# Reading a minibinder interface on an ester cyclase

The starting design was a 73-residue minibinder that laid its strands and a connecting loop against helices and loops of an ester cyclase from Spirochaetes bacterium DG_61. Nothing was measured at the bench; all structures and effects on binding were computed.

Target: MSGKENDLEFNKNLVRRFLMEAVRAGNMHLFDELCGPDYVWHGEAGPTEKNEVRGLENFKEAVADFLNAMPDLRVVEIQDMIAEGDKVAVRFYERGTHTGAPLAGVPPSGNTVTWTCIGIYRIANGKLVEEWFNEDSLAIWRQIGKIKE

Starting design: GIEELRPGRLKIRVDENTVLTFNPFPEDPRISVLIKKNGKTDALRAPREAIEKYLAEISAEYLAAFKEFVALL

Structure prediction before any mutation:
Amino acid sequence: MSGKENDLEFNKNLVRRFLMEAVRAGNMHLFDELCGPDYVWHGEAGPTEKNEVRGLENFKEAVADFLNAMPDLRVVEIQDMIAEGDKVAVRFYERGTHTGAPLAGVPPSGNTVTWTCIGIYRIANGKLVEEWFNEDSLAIWRQIGKIKE
Amino acid sequence: GIEELRPGRLKIRVDENTVLTFNPFPEDPRISVLIKKNGKTDALRAPREAIEKYLAEISAEYLAAFKEFVALL
Repeated sequence: MSGKENDLEFNKNLVRRFLMEAVRAGNMHLFDELCGPDYVWHGEAGPTEKNEVRGLENFKEAVADFLNAMPDLRVVEIQDMIAEGDKVAVRFYERGTHTGAPLAGVPPSGNTVTWTCIGIYRIANGKLVEEWFNEDSLAIWRQIGKIKE
Repeated sequence: GIEELRPGRLKIRVDENTVLTFNPFPEDPRISVLIKKNGKTDALRAPREAIEKYLAEISAEYLAAFKEFVALL
């Protein structure tokens, strides 16, 4: 295996740990090991809008706000993982039960929600440093009752 | 003070800068604790007994609330 192929496998494993181990209640401290302090998250936005969280501590707070709504949030399945250069692209499922704080203005519905996600992760100096994230928000809103069929 | 207490959730504001939120986590007897303190956020899982000792040192009311939260699990 060349050093370049080992780097790609290292990058894949870093993202796997981020998703399967750190993005859940009770393991948030793992972000300090996996991510750089200036981590940047980019979410869904219209063509002329920004939706980003800058800095690892701010990212932790954003994750905590979601965990506050769905305290059992977790990634349940990685479906595809593709690495090239300094990036890893992942398609995966998340699941959580809406038992906590209101989510998108909806009081806790009690519903278990599963939805698809795609993320692109940039790695630098052995750490996750940037993420571009999309998820099936319509599926979430329908399953918690924000939007009717 | 106690800001929420219901099945599967207890939220306590310990002081103006510290909030603790307790939830169960699937297949783990420890309790998930979401900590906001002085603008920083963390999350950990702690044994029930450790949480009881900590809360007892702060307030008999908080300890009683935690015991009710556990009874509702």

The binder's Arg6 and Arg9 hydrogen-bonded to the target around Thr99, Gly100 and Asn68, while its loop residues Phe25 and Pro26 rested on target Asp72. Its fourth strand faced the target helix carrying Glu61, Ala64, Asp65 and Asn68, and its fifth ran past the target's Ala25, Gly26 and Met28.

Each variant was made by mutating the best binder so far, called the parent.

## 1. Leu34 to Phe, Arg45 to Tyr

Leu34 lay against the target's Ala64 and Asn68. Arg45 hydrogen-bonded to the target backbone at Ala25, close to the like charge of target Arg24. Predicted binding under these mutations was severely impaired. No reliable pose emerged, and either aromatic ring may have fitted poorly.

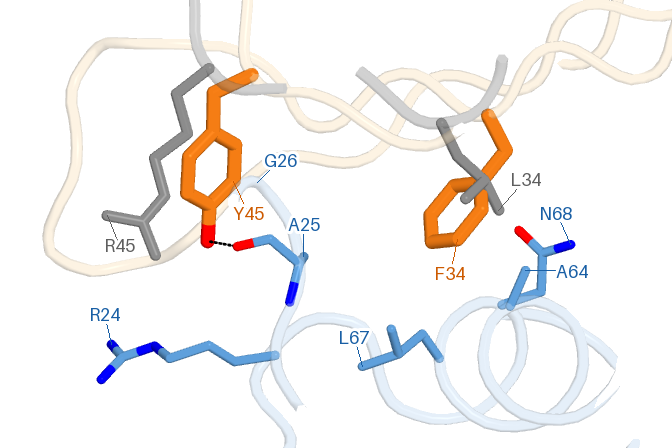
Arg45 to Tyr and Leu34 to Phe, old side chains gray and new ones orange, with target residues including Arg24, Ala25, Ala64 and Asn68 in blue. Throughout, dashed lines are the polar contacts of just the one model drawn; the description keeps to bonds found in a majority of the models.

## 2. Pro26 to Leu, Leu34 to Ala

Pro26 touched target Asp72, and Leu34 covered target Ala64 and Asn68. With both replaced, the binder was expected to bind far worse. Its placement was uncertain. Losing proline may have loosened the loop, while alanine may have left a gap against the helix.

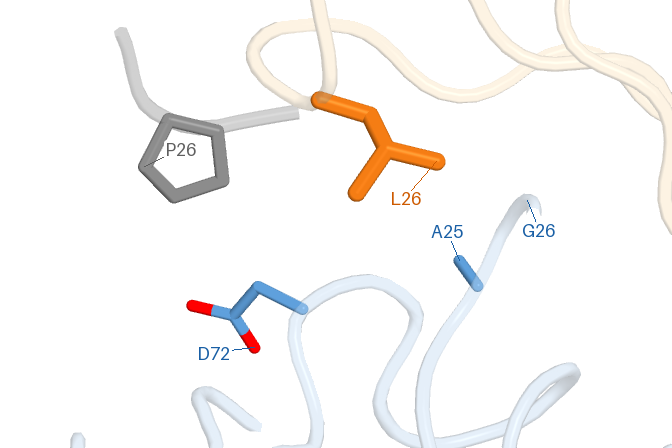
Pro26 to Leu, overlaid on the parent's pose, with target Ala25, Gly26 and Asp72.

## 3. Ser32 to Leu, Ala43 to Leu

Ser32, on the fourth strand, grazed target Ala25, and Ala43, on the fifth, sat against target Met28. For predicted binding, the pair was detrimental. The complex could not be modelled with confidence, so crowding by the larger side chains remained only a possibility.

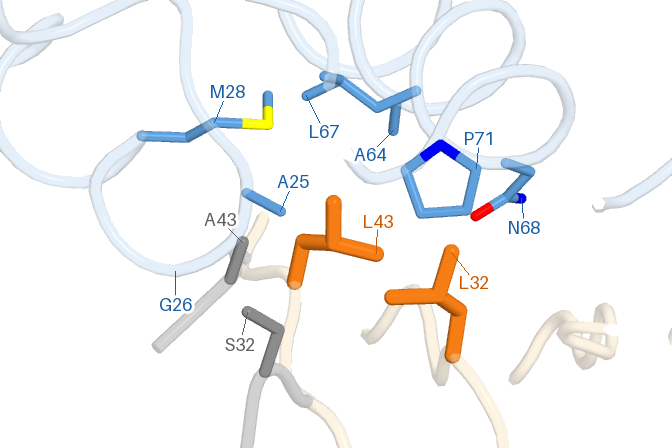
Ala43 to Leu and Ser32 to Leu, with target Ala25, Met28, Leu67 and Pro71.

## 4. Asn23 to Glu, Leu34 to Val

Asn23, on the third strand, contacted target Pro71, while Leu34 met target Ala64 and Asn68. Set against the parent, this variant was computed to be far inferior. It had no dependable pose. Glutamate may have been unwelcome near target Asp72, or valine too short to reach the helix.

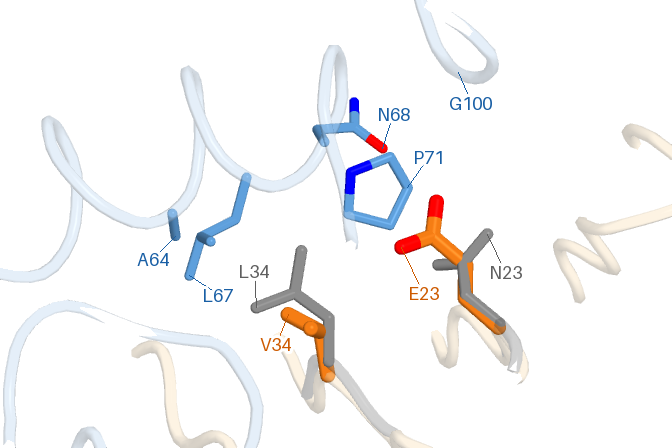
Asn23 to Glu and Leu34 to Val, overlaid on the parent's pose, with target Ala64, Asn68 and Pro71.

## 5. Phe25 to Ala, Leu44 to Asp

Phe25 spread over the target's Arg24, Ala25 and Asp72, whereas Leu44, on the fifth strand, only brushed target Gly26. In the prediction, this mutant looked like a large step backward. No convincing complex formed. Lost ring contacts could have contributed, as could aspartate's poor suitability for strands.

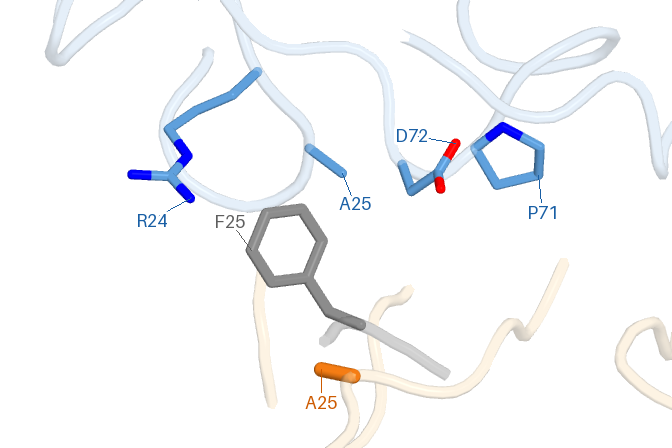
Phe25 to Ala, overlaid on the parent's pose, with target Arg24, Ala25, Pro71 and Asp72.

## 6. Pro24 to Lys, Phe25 to Asn

Both mutations fell in the loop, where Pro24 made no lasting contact and Phe25 touched target Arg24, Ala25 and Asp72. Predicted binding was improved, and this variant became the parent.

Asn25 hydrogen-bonded to target Asp72, while Lys24 found no steady partner and Pro26 lost its contact. Binder Leu44 gained a backbone-to-backbone hydrogen bond with target Gly26, and Leu34 reached target Leu67. Arg45 bonded to the backbone of target Pro71 and escaped the charge of target Arg24. The altered loop probably let the fifth strand seat better, though neither mutation could be credited alone.

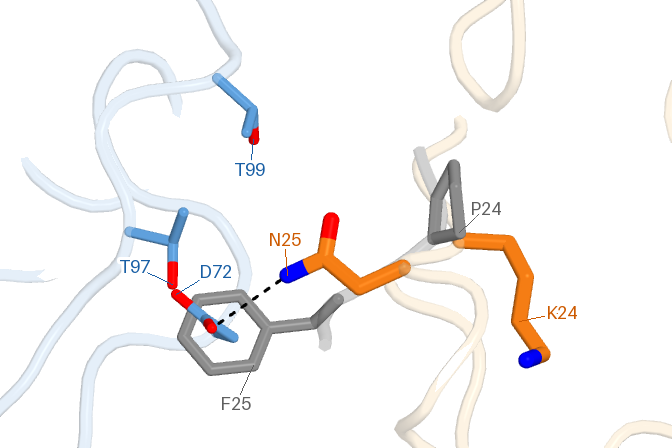
Phe25 to Asn and Pro24 to Lys, with the old binder overlaid on the new pose beside target Asp72, Thr97 and Thr99.

## 7. Ala43 to His, Ala56 to Lys

Ala43 now both touched target Met28 and shared a backbone hydrogen bond with it. Ala56, in the binder's first helix, had no consistent contact. With these changes, the binder was predicted to bind much more weakly. No trustworthy pose resulted, and position 43 was the likelier cause because it lay in the interface.

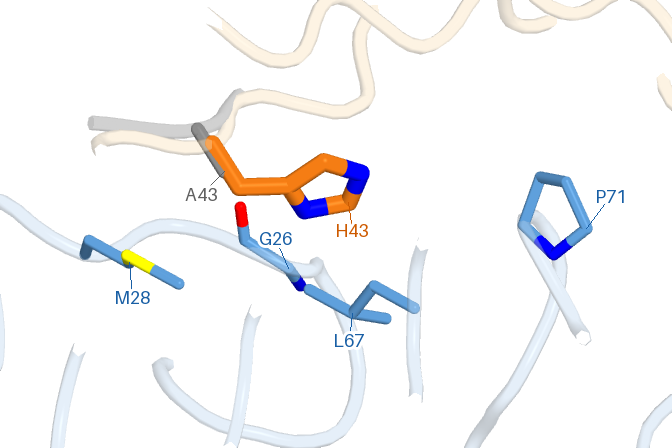
Ala43 to His, overlaid on the parent's pose, with target Gly26, Met28, Leu67 and Pro71.

## 8. Ala43 to His

Here only the alanine beside target Met28 changed. As far as computed binding went, the mutation was strongly detrimental, and the binder found no clear placement. Histidine alone was therefore enough to harm this parent, perhaps by disturbing the close approach of the two backbones.

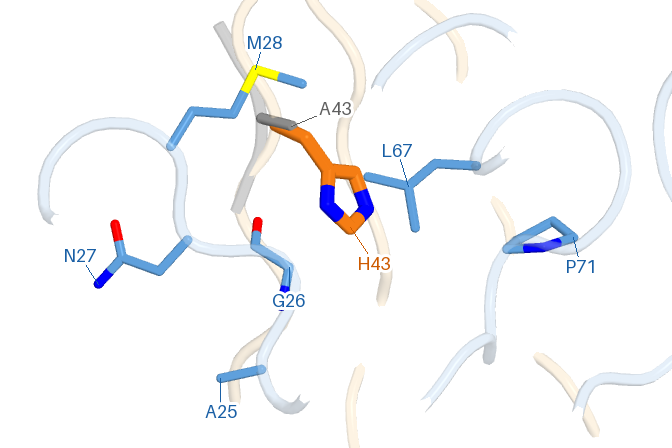
Ala43 to His, overlaid on the parent's pose, with target Gly26, Asn27, Met28 and Leu67.

## 9. Ala43 to His, Ala50 to Glu

The same mutation opposite target Met28 came with a change at Ala50, a binder helix residue without a steady target partner. Compared with the parent, the variant's predicted binding was far inferior. The pose was again unresolved, and the added glutamate evidently offered no rescue.

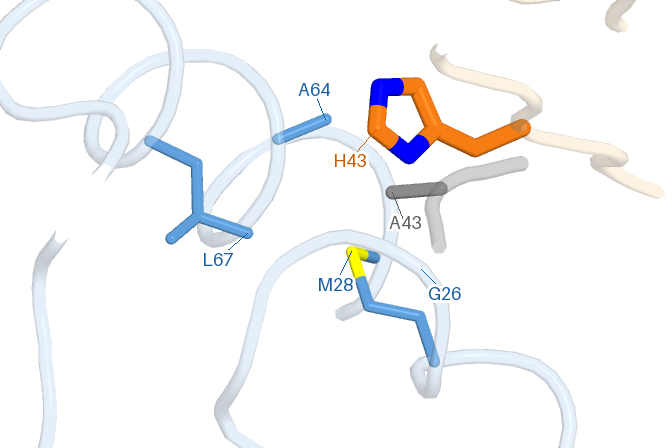
Ala43 to His, with target Gly26, Met28, Ala64 and Leu67.

## 10. Asp28 to His, Leu44 to His

The binder's loop residue Asp28 skimmed target Asp72. Leu44 paired its backbone with target Gly26 and leaned on target Asn27. As modelled, the mutant looked like a major setback. With no credible pose, there were no new contacts to explain the loss.

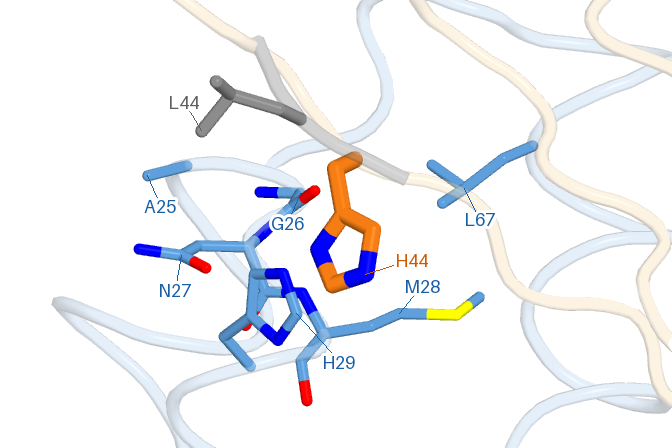
Leu44 to His, overlaid on the parent's pose, with target Gly26, Asn27, Met28 and His29.

## 11. Lys36 to Arg

In this parent, Lys36 on the fourth strand formed a salt bridge with target Asp65. Binding under the mutation was predicted to improve, and Arg36 was carried forward.

Arginine bridged to both Glu61 and Asp65 of the target and rested on its Ala64. Its longer reach and broad guanidinium group probably suited two carboxylates one helical turn apart. Binder Thr41 gained a hydrogen bond to target Glu61, and Ser32 one to the backbone of target Pro71, although Thr41 and Leu34 lost touch with target Met28 and Leu67, respectively.

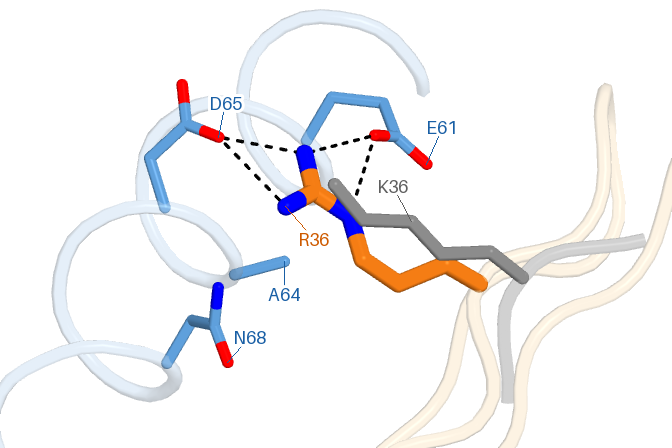
Lys36 to Arg, with target Glu61, Ala64, Asp65 and Asn68.

## 12. Leu44 to Gln, Arg45 to Gln

Both residues shared backbone hydrogen bonds with target Gly26, and Arg45 also bonded to the target backbone at Arg24, Pro71 and Leu73. With two glutamines, the binder was expected to bind far worse. It could not be placed reliably. Glutamine, shorter and uncharged, probably could not gather backbone carbonyls as arginine had, though losing Leu44 may also have mattered.

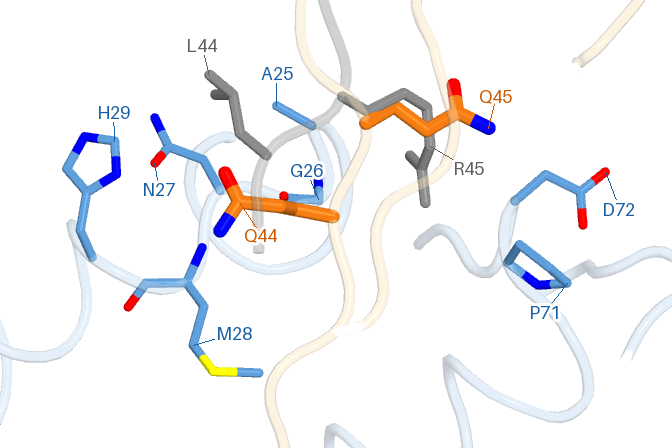
Arg45 to Gln and Leu44 to Gln, overlaid on the parent's pose, with target Gly26, Asn27, Pro71 and Asp72.

## 13. Arg9 to Met, Leu34 to Glu

Arg9, on the second strand, hydrogen-bonded to target Asn68 and touched target Gly100. Leu34 still lay on target Ala64 and Asn68. For predicted binding, the combination was highly detrimental, and no firm pose emerged. Methionine's side chain could not donate those hydrogen bonds, and glutamate plausibly suffered beside an already acidic helix.

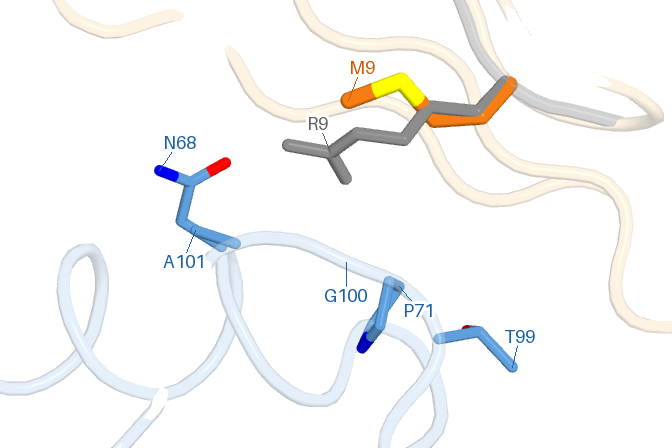
Arg9 to Met, overlaid on the parent's pose, with target Asn68, Pro71 and Gly100.

## 14. Ala43 to Phe

Ala43 still held target Met28 through packing and a backbone hydrogen bond. Set against the parent, this variant was far inferior in computed binding.

Phe43 contacted target Met28 and Ala64, but the backbone bond disappeared and the binder shifted. Its Asn23 and Asn25 picked up contacts with target Asn68, while Arg6 and Arg9 lost their bonds to the target backbone. The ring apparently found room only by displacing the binder.

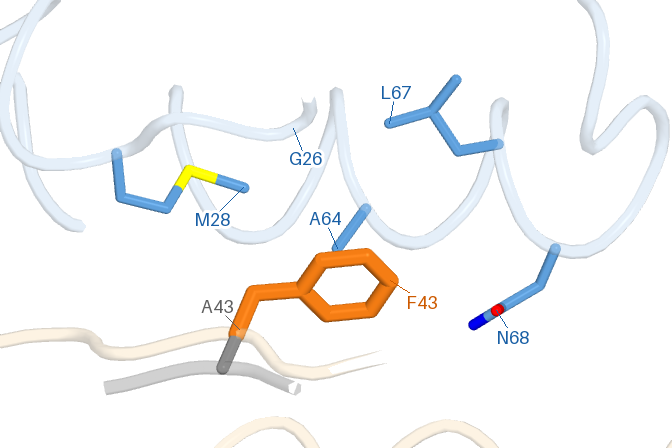
Ala43 to Phe, with the old binder overlaid on the new pose beside target Met28, Ala64 and Leu67.

## 15. Asn25 to Ile, Ala43 to His

By now Asn25 only lightly touched target Asp72 and Thr97, while Ala43 remained paired with target Met28. In the prediction, this mutant looked like an improvement, and it became the parent.

Ile25 settled against target Pro71 and Asp72. His43 kept the backbone bond to target Met28, added a hydrogen bond to the backbone of target Gly26 and reached target Leu67. Binder Pro26 met target Asp72 and Thr97, and Asn23 bonded to target Asn68, though Arg6 and Arg9 gave up some contacts.

Histidine had been harmful earlier, so its effect seemed to depend on context. Ile25, the inherited Arg36, or both may have seated the binder so that the ring fitted.

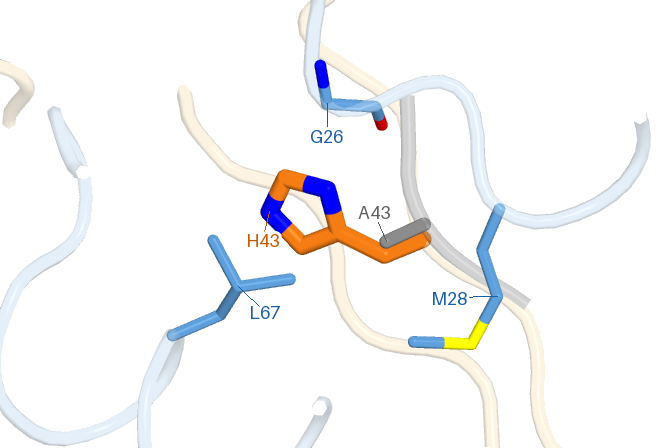
Ala43 to His, with target Gly26, Met28 and Leu67.

## 16. Ile25 to Phe, Arg36 to Tyr

Ile25 lay on target Pro71 and Asp72, and Arg36 bridged target Glu61 and Asp65. Predicted binding under these mutations was greatly impaired, with no well-defined pose. Tyrosine's inability to keep the salt bridges was a likely cause, though phenylalanine may also have crowded the loop.

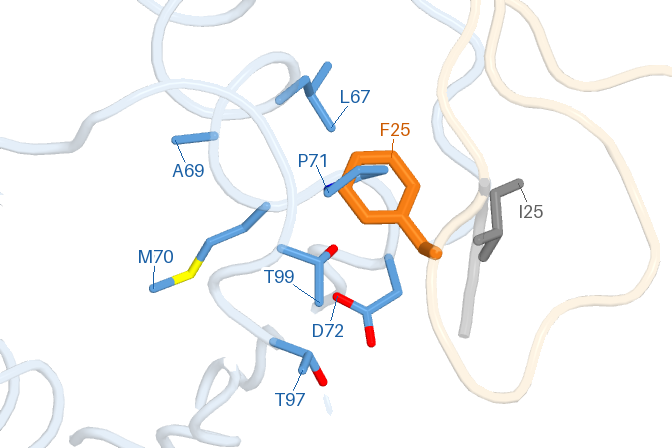
Ile25 to Phe, overlaid on the parent's pose, with target Pro71, Asp72 and Thr97.

## The resulting design and the target's preferences

Variant 15 was the best overall and was predicted to bind far better than the starting design, through a confidently modelled interface. It carried Pro24 to Lys, Phe25 to Ile (by way of Asn), Lys36 to Arg and Ala43 to His.

Final design: GIEELRPGRLKIRVDENTVLTFNKIPEDPRISVLIRKNGKTDHLRAPREAIEKYLAEISAEYLAAFKEFVALL

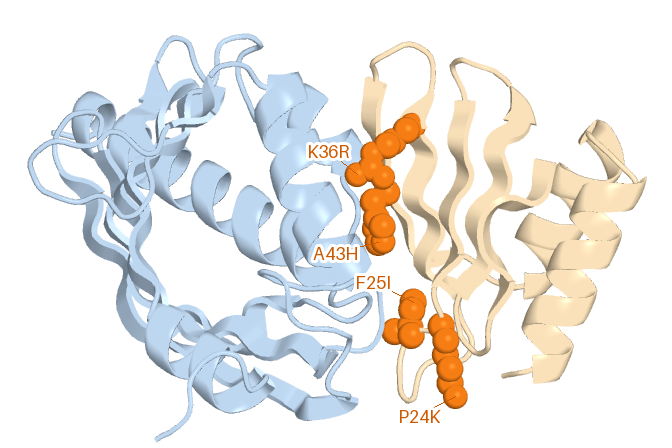
The final complex, target pale blue and binder pale orange, with side chains that differ from the start as orange spheres.

The predictions favored an interface carried by the binder's fourth and fifth strands. Arginine at 36 spanned the target's Glu61 and Asp65, leucine at 34 covered its Ala64 and Asn68, and arginine at 45 bonded to its backbone at Arg24, Pro71 and Leu73. Binder Arg9 and Asn23 added hydrogen bonds to target Asn68.

At binder position 43, the favored designs all kept the backbone bond to target Met28. Alanine allowed this, whereas histidine succeeded only alongside Arg36 and an isoleucine at 25 facing target Pro71 and Asp72.

The predictions disfavored phenylalanine at 43 and every variant that replaced binder Leu34, Leu44 or Arg45. Those three were only ever changed alongside another mutation, so the evidence supported keeping them without showing that each was indispensable.